A loop lysine, facing both an acidic and a basic antibody side chain, is the most distinctive residue of this site on a DUF1161 domain-containing protein from Pseudomonadota. The structures and binding effects described here are inferred by computation, and none has been observed experimentally.

Target sequence: MRKLLLVLIPCGAAFAGSLDMSTLACKNLKINSATTLSDIQNNCVIKKQETAKGLYEVEFVNDATKKEVTCSFPSNDPKALLNSCK

Starting antibody Fv: VH: QVQLQESGPGLVKPSETLSVTCTVSGGSISNSDVDWGWIRQPPGKGLEWIGSINYEGATLYNPSLKSRVTISVDTSKNQFSLKLSSVTAADTAVYYCARPGEGDKGGGGFNPSDAIAHWGQGTLVTVSS VL: DIQMTQSPSTLSASVGDSVTITCRASQSIVSRLAWYQQKPGKAPKLLIYKASNLQSGVPSRFSGSGSGTEFTLTISSLQPDDFATYYCQQLFQLPFTFGQGTKLEIK

Modelled complex:
């Protein structure tokens, strides 16, 4: 008699924006999961920074498109790693 | 090297549109990944950043002026231009066109967060009845 | 907007003196600050970028320092050519605001 353990995988039905991370850049800085808050603050044209819902959000200009992108970080620590962008 | 020269009417009536054109020489707007800028200075006062444009026409504006300002580029004439609508006496200033960069650091892009290494001579625009 | 406050507003000095001009930001701008010199009837001239880097062709008697919210421009051994108005500019966050200026006058 085999009992099948049903592992509930959380269905993340979060609406993800279709941001193309492969072109997201500030000057020569390519922005990816290894990017720190300090990297953004030193290289990007910043429009706004604020704490929202326990995350530190930075709105800046994507130099590849000249359009605004908002990226979140776990805190305002300069070494905080990029969480996500929209 | 790159040279910038402003031109346009020196006198504008209140409520009308101020217009200044920057002619670029010694370099090409279409061959440069550069955000070309506008800065103004009222007589005897400090400097104010107005905005920027790149060769593709993408703009950034000072939020305090955004409702009245339009910056445009004409790569075929190697020029970029500023228009400011609904002017008042407070818009009387010397208008400078600007190129960011730390001088001859090499190729690649310069955005408006780079310091302004190249300034035009400036042109006074007076708003007066 | 990030407010940039220069001090002093006016500074009197003699040829050969050393002077320091201060620029304070209303919030951290990391090190994204420029210094400009302007003489009457002329466009500004870039002196210092990224707080401490000397622009090509600027004499080494000009130096910049600081980070975060407080920055200084130092001019050692003043020359007659140095009597001008000096502006700082933050390049961290739109709009890229300038200080109100410091006029350096001959005593």
């Amino acid at each position: 008699m085999r009992k099948l353990l049903l592992v509930l995988i959380p269905c993340g039905a979060a609406f993800a924006g279709s941001l193309d991370m492969s072109t997201l850049a500030c000057k020569n800085l390519k922005i990816n999961s290894a990017t720190t808050l300090s990297d953004i603050q030193n290289n990007c044209v910043i429009k706004k920074q604020e704490t929202a819902k326990g995350l530190y959000e930075v709105e800046f200009v994507n130099d590849a498109t000249k359009k605004e992108v908002t990226c979140s970080f776990p805190s305002n620590d300069p070494k905080a790693l990029l969480n996500s962008c929209k | 090297q790159v040279q910038l020269q402003e031109s346009g009417p020196g006198l504008v009536k209140p409520s009308e549109t101020l217009s200044v054109t920057c002619t670029v020489s010694g370099g090409s707007i279409s061959n440069s990944d550069v955000d070309w800028g506008w800065i103004r200075q009222p007589p005897g006062k400090g400097l104010e950043w107005i905005g920027s444009i790149n060769y593709e026409g993408a703009t950034l504006y000072n939020p305090s002026l955004k409702s009245r300002v339009t910056i445009s580029v004409d790569t075929s004439k190697n020029q970029f231009s500023l228009k400011l609508s609904s002017v008042t006496a407070a818009d009387t200033a010397v208008y400078y066109c600007a190129r960011p960069g730390e001088g001859d650091k090499g190729g690649g892009g310069f955005n408006p967060s780079d310091a302004i290494a190249h300034w035009g001579q400036g042109t006074l625009v007076t708003v007066s009845s | 907007d990030i407010q940039m406050t220069q001090s002093p507003s006016t500074l009197s000095a003699s040829v050969g003196d050393s002077v320091t001009i201060t620029c304070r930001a209303s919030q951290s701008i990391v090190s994204r600050l420029a210094w400009y010199q302007q003489k009457p009837g002329k466009a500004p001239k870039l002196l210092i970028y990224k707080a401490s880097n000397l622009q090509s062709g600027v004499p080494s008697r000009f130096s910049g320092s600081g980070s975060g919210t407080e920055f200084t421009l130092t001019i050692s051994s003043l020359q007659p050519d140095d009597f001008a108005t000096y502006y700082c500019q933050q390049l961290f966050q739109l709009p890229f605001t300038f200080g109100q200026g410091t006029k350096l006058e001959i005593k």

Numbering runs sequentially along each chain. The lysine, target Lys27, lies alongside a polar stretch at Gln41 to Asn43 and the hydrophobic Val45 and Ile46, while target Lys66 supplies another positive charge. Each variant is compared with the baseline, the best design up to that point.

## Light-chain position 94

Light-chain p.Leu94Tyr is predicted to be deleterious. Like leucine, tyrosine touches target Val45 and Lys47 and makes a backbone hydrogen bond with Ile46. It adds a hydrogen bond to target Glu68, but heavy-chain Leu60 loses contact with target Val61, which may outweigh the gain.

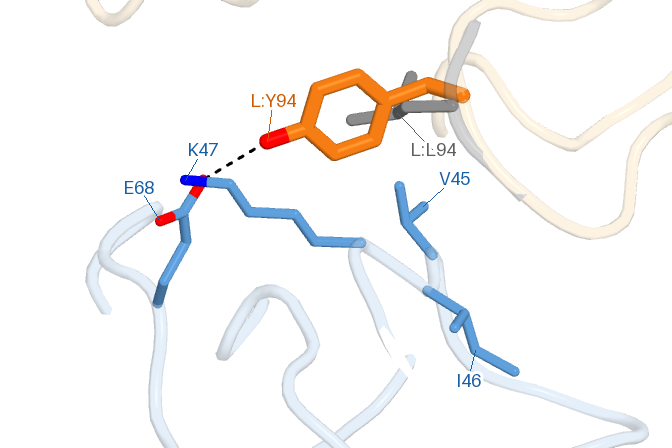
Light-chain p.Leu94Tyr, with the old side chain gray, the new one orange, and target Val45, Ile46, Lys47 and Glu68 blue. Only one of the repeated predictions is pictured each time, with dashes for its possible hydrogen bonds; the discussion ignores those that don't recur across predictions.

## Light-chain position 32

With light-chain p.Arg32Leu, the modelled interface deteriorates sharply, and the antibody cannot be placed reliably. Arginine hydrogen-bonds to the backbone of target Gln41 and Cys44 and rests against Asn42. Leucine's side chain cannot donate those bonds, a likely cause.

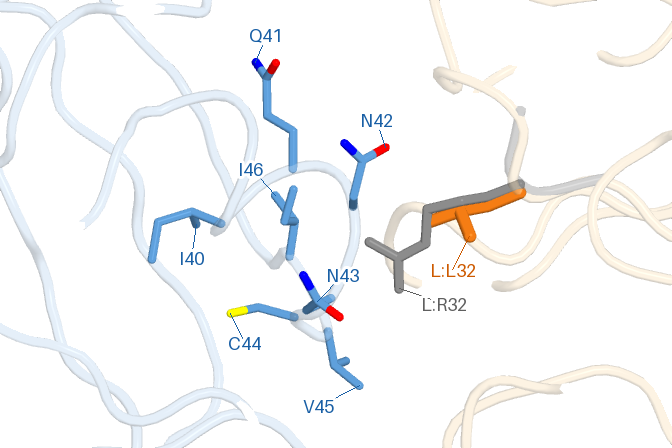
Light-chain p.Arg32Leu, laid onto the earlier pose beside target Ile40 to Ile46.

## Light-chain positions 32 and 94

Combining light-chain p.Arg32Tyr and p.Leu94Phe gives a far poorer predicted binder with no dependable pose. Tyrosine probably cannot reproduce arginine's backbone bonds, although the larger residue beside target Val45 and Lys47 may also contribute.

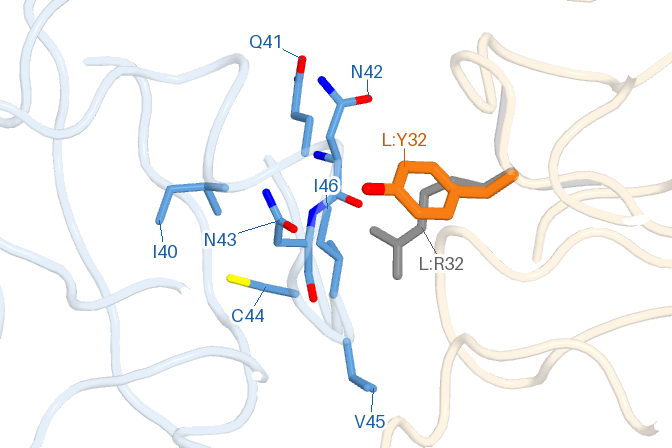
Light-chain p.Arg32Tyr, superposed on the earlier pose near target Gln41, Asn42 and Cys44.

## Heavy-chain 58 and light-chain 93

Heavy-chain p.Ala58Gly with light-chain p.Gln93Thr is predicted to be beneficial, and both enter the baseline. Glycine largely gives up alanine's contact with target Lys66, while threonine keeps target Ile46 but releases Lys47. The pose shifts, bringing heavy-chain Leu60 against target Lys66 and heavy-chain Asp35 near the like-charged target Asp63. Heavy-chain Asn111 leaves target Lys27, and light-chain Leu94 loses its backbone bond. Smaller side chains may permit a better overall fit, but neither swap can be credited alone.

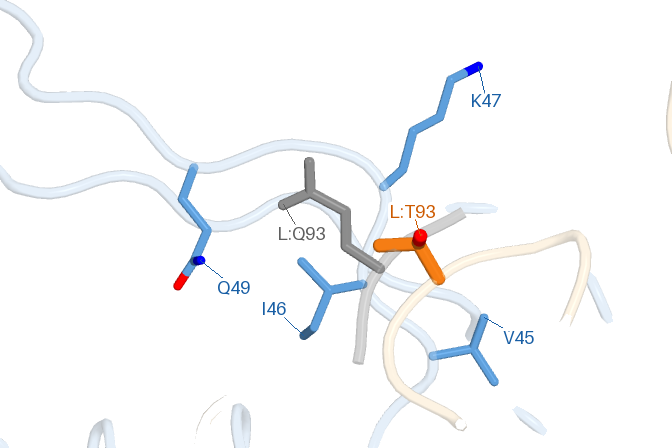
Light-chain p.Gln93Thr beside target Val45, Ile46, Lys47 and Gln49.

## Heavy-chain position 111

Heavy-chain p.Asn111Thr is predicted to be strongly deleterious. In the current baseline, asparagine hydrogen-bonds to target Asn43, whereas the branched threonine lies against target Lys27. This exchange alone does not explain so large an effect.

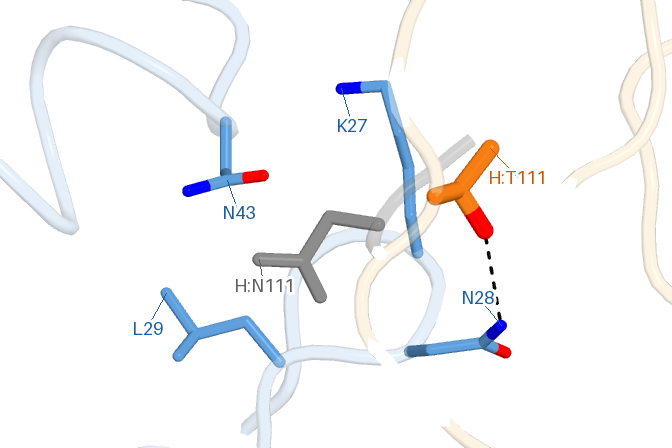
Heavy-chain p.Asn111Thr near target Lys27, Asn28 and Asn43.

## Heavy-chain positions 35 and 111

The variant carrying heavy-chain p.Asp35Lys and p.Asn111Gln is a much poorer predicted binder, and its placement is uncertain. Asp35 forms a salt bridge with target Lys66, so reversing its charge plausibly introduces repulsion. The longer glutamine may also disturb the fit near target Asn43.

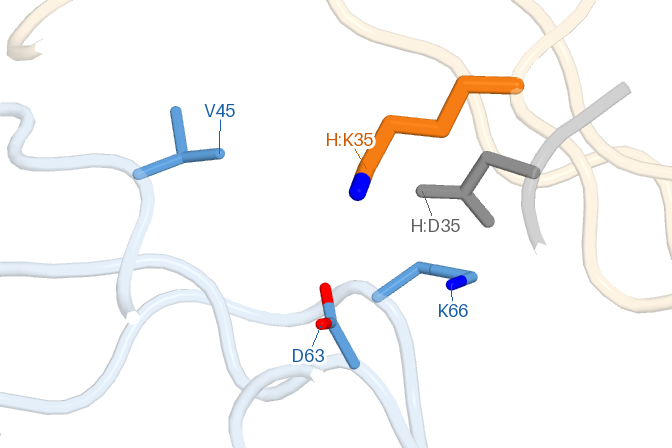
Heavy-chain p.Asp35Lys with target Val45, Asp63 and Lys66.

## Heavy-chain position 114

After heavy-chain p.Asp114Ser, the modelled interface deteriorates severely, leaving no trustworthy pose. Short, neutral serine cannot replace aspartate's salt bridge to target Lys27, which suggests that this charge pair anchors the third heavy-chain binding loop, CDR-H3.

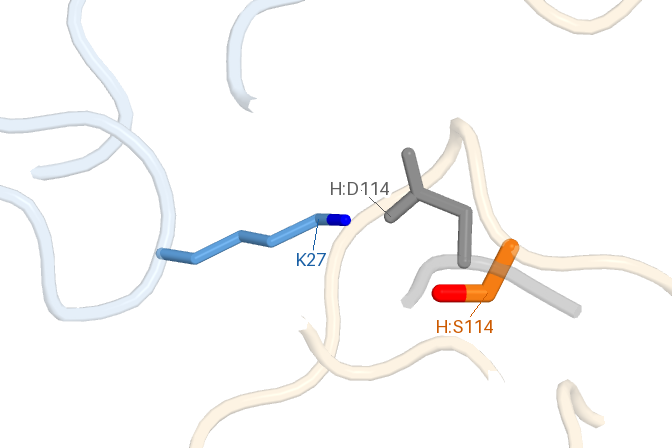
Heavy-chain p.Asp114Ser beside target Lys27.

## Heavy-chain positions 111 and 113

With heavy-chain p.Asn111Asp and p.Ser113Asp, the modelled interface improves, and both swaps are carried forward. Direct contacts do not account for this: position 111 loses its bond to target Asn43 and has no stable partner, while position 113 still only grazes target Lys27. Added negative charge near that lysine may help, through either swap or both.

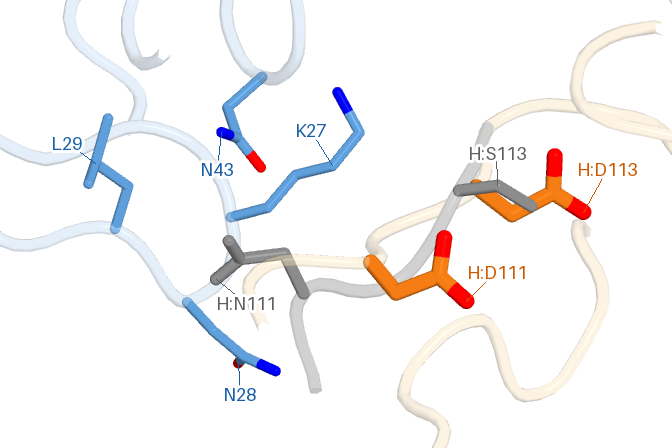
Heavy-chain p.Asn111Asp and p.Ser113Asp near target Lys27, Asn28 and Asn43.

## Heavy-chain 58 and light-chain 92

Heavy-chain p.Gly58Ser with light-chain p.Phe92Gln yields a poorer predicted binder. Serine meets target Lys66, while glutamine keeps the contacts with target Ile46 and trades packing against Gln41 for a bond to its backbone. Light-chain Val30 reaches target Asn42 and light-chain Leu94 regains its backbone bond, but heavy-chain Leu60 leaves target Lys66. The new polar contacts may not repay the lost hydrophobic packing.

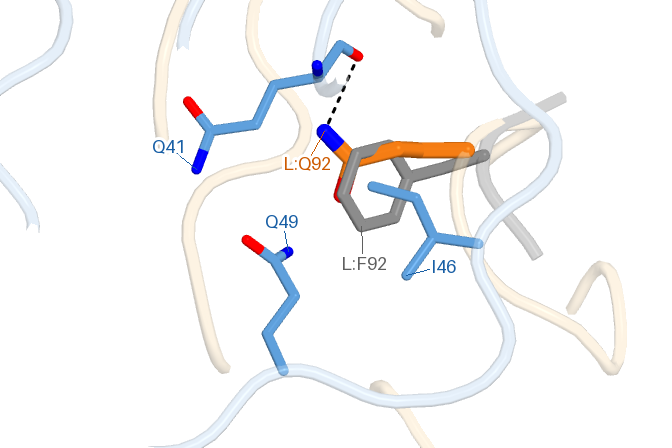
Light-chain p.Phe92Gln beside target Gln41, Ile46 and Gln49.

## Heavy-chain 104 and light-chain 30

Together, heavy-chain p.Asp104Ser and light-chain p.Val30Leu are predicted to be deleterious. Position 104 has no persistent contact in either form, and leucine, like valine, touches target Gln41. The contacts leave the decline unexplained.

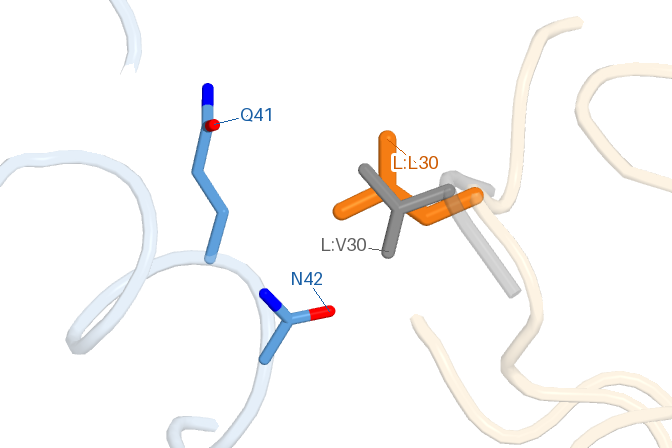
Light-chain p.Val30Leu next to target Gln41 and Asn42.

## Light-chain position 92

The light-chain p.Phe92Trp variant is a far poorer predicted binder. Tryptophan retains the packing against target Gln41 and Ile46 and the backbone bond to Ile46, and it also reaches Gln49. No lost contact explains the result, though the larger ring may fit poorly.

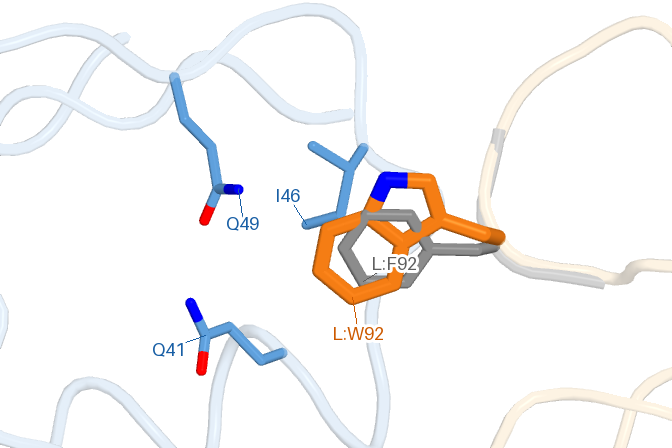
Light-chain p.Phe92Trp with target Gln41, Ile46 and Gln49.

## Heavy-chain position 101

Heavy-chain p.Gly101Val is predicted to be beneficial and joins the baseline. Neither residue contacts the target consistently, so the effect is presumably indirect. Valine allows fewer backbone conformations than glycine and may steady CDR-H3.

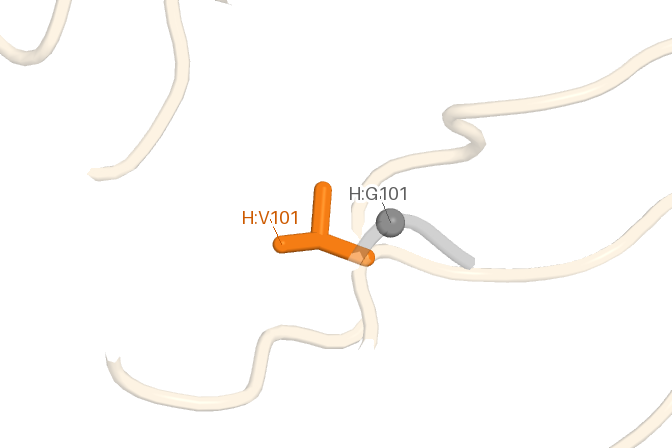
Heavy-chain p.Gly101Val, with no target residue close enough to draw.

## Heavy-chain positions 100 and 113

When heavy-chain p.Pro100Tyr accompanies p.Asp113Ser, the modelled interface deteriorates greatly. Position 100 still lacks a stable target partner and position 113 still brushes target Lys27, but heavy-chain Pro112 loses contact with target Asn28. A reshaped loop, the missing charge or both could be responsible.

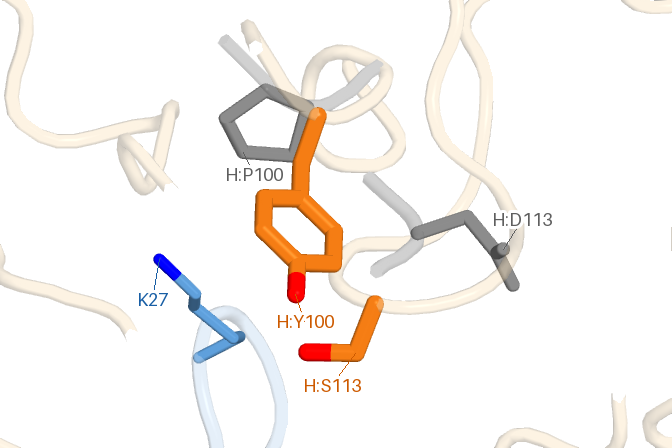
Heavy-chain p.Pro100Tyr and p.Asp113Ser with target Lys27.

## Heavy-chain position 113

Heavy-chain p.Asp113Tyr is predicted to be highly deleterious. Where aspartate hardly reaches the target, tyrosine lies against target Lys27, Val45 and Asp63 and hydrogen-bonds to Asp63 and Lys66. The pose shifts, and light-chain Thr93 gains a bond to the target Ile46 backbone. However, heavy-chain Pro112 leaves target Asn28 and heavy-chain Asp114 loses its salt bridge, which probably costs more than the new contacts return.

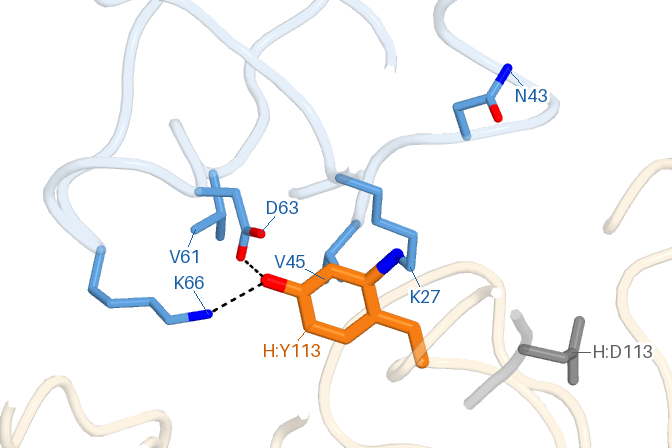
Heavy-chain p.Asp113Tyr, with the old binder laid onto the new pose near target Lys27, Val45, Asp63 and Lys66.

## Heavy-chain positions 59 and 60

Pairing heavy-chain p.Thr59Tyr with p.Leu60Asp produces a much poorer predicted binder. Position 59 only skims target Lys66 in either form, while aspartate forfeits leucine's packing against target Val61 and Lys66. Lost nonpolar contact is a plausible cause, although the swaps are not tested separately.

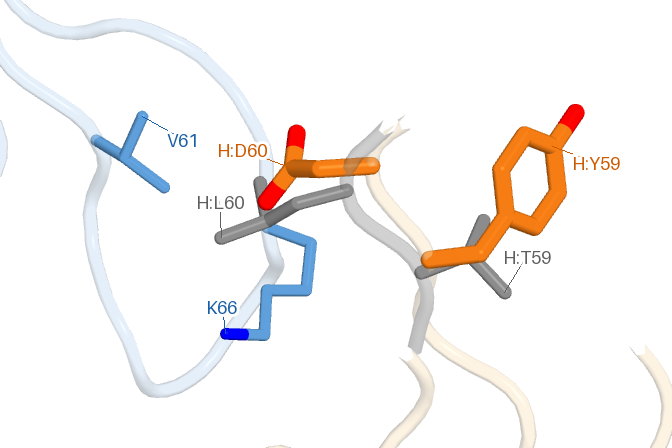
Heavy-chain p.Thr59Tyr and p.Leu60Asp beside target Val61 and Lys66.

## Light-chain positions 92 and 96

With light-chain p.Phe92Leu and p.Phe96Val, the modelled interface deteriorates drastically, and no reliable arrangement emerges. In the baseline, the first ring covers target Gln41 and Ile46, and the second covers Val45. Smaller aliphatic side chains probably leave one or both surfaces underpacked.

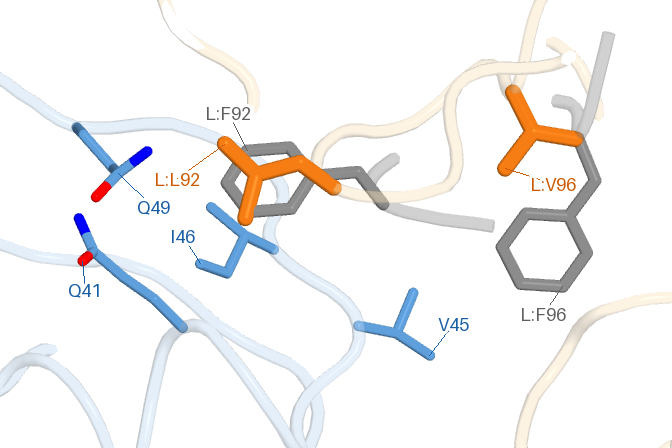
Light-chain p.Phe92Leu and p.Phe96Val with target Gln41, Val45, Ile46 and Gln49.

## The resulting design

The best design is the baseline established by heavy-chain p.Gly101Val, which also carries heavy-chain p.Ala58Gly, p.Asn111Asp and p.Ser113Asp and light-chain p.Gln93Thr. It is a far better predicted binder than the starting antibody, and its interface is modelled with confidence.

Final sequence: VH: QVQLQESGPGLVKPSETLSVTCTVSGGSISNSDVDWGWIRQPPGKGLEWIGSINYEGGTLYNPSLKSRVTISVDTSKNQFSLKLSSVTAADTAVYYCARPVEGDKGGGGFDPDDAIAHWGQGTLVTVSS VL: DIQMTQSPSTLSASVGDSVTITCRASQSIVSRLAWYQQKPGKAPKLLIYKASNLQSGVPSRFSGSGSGTEFTLTISSLQPDDFATYYCQQLFTLPFTFGQGTKLEIK

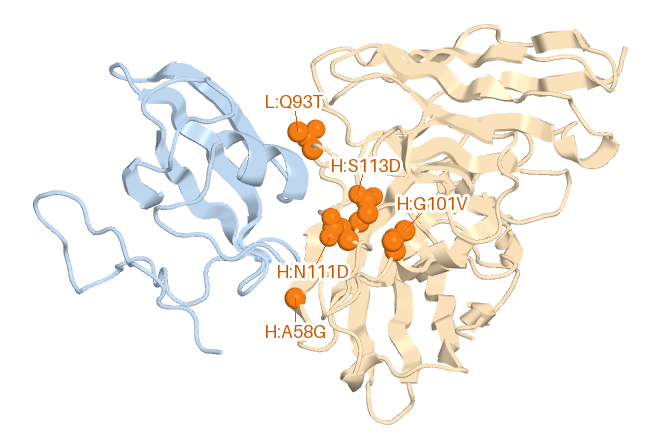
The whole final complex, with the target pale blue, the binder pale orange and side chains that differ from the start as orange spheres.

The predictions favor aspartates at heavy-chain 114 and 35 to pair with target Lys27 and Lys66, and arginine at light-chain 32 to bond with the target backbone at Gln41 and Cys44. Light-chain Phe92, Leu94 and Phe96 supply nonpolar cover for target Val45 and Ile46, as heavy-chain Leu60 does for target Val61. Support for heavy-chain 35 and 60 and light-chain 96 comes only from paired swaps.

Around this core, the models prefer small residues at heavy-chain 58 and light-chain 93, an acidic pair at heavy-chain 111 and 113, and valine at heavy-chain 101. They disfavor removing the anchoring charges, placing threonine at heavy-chain 111, and introducing bulkier aromatic residues at light-chain 92 or 94 or heavy-chain 113, even where these add contacts.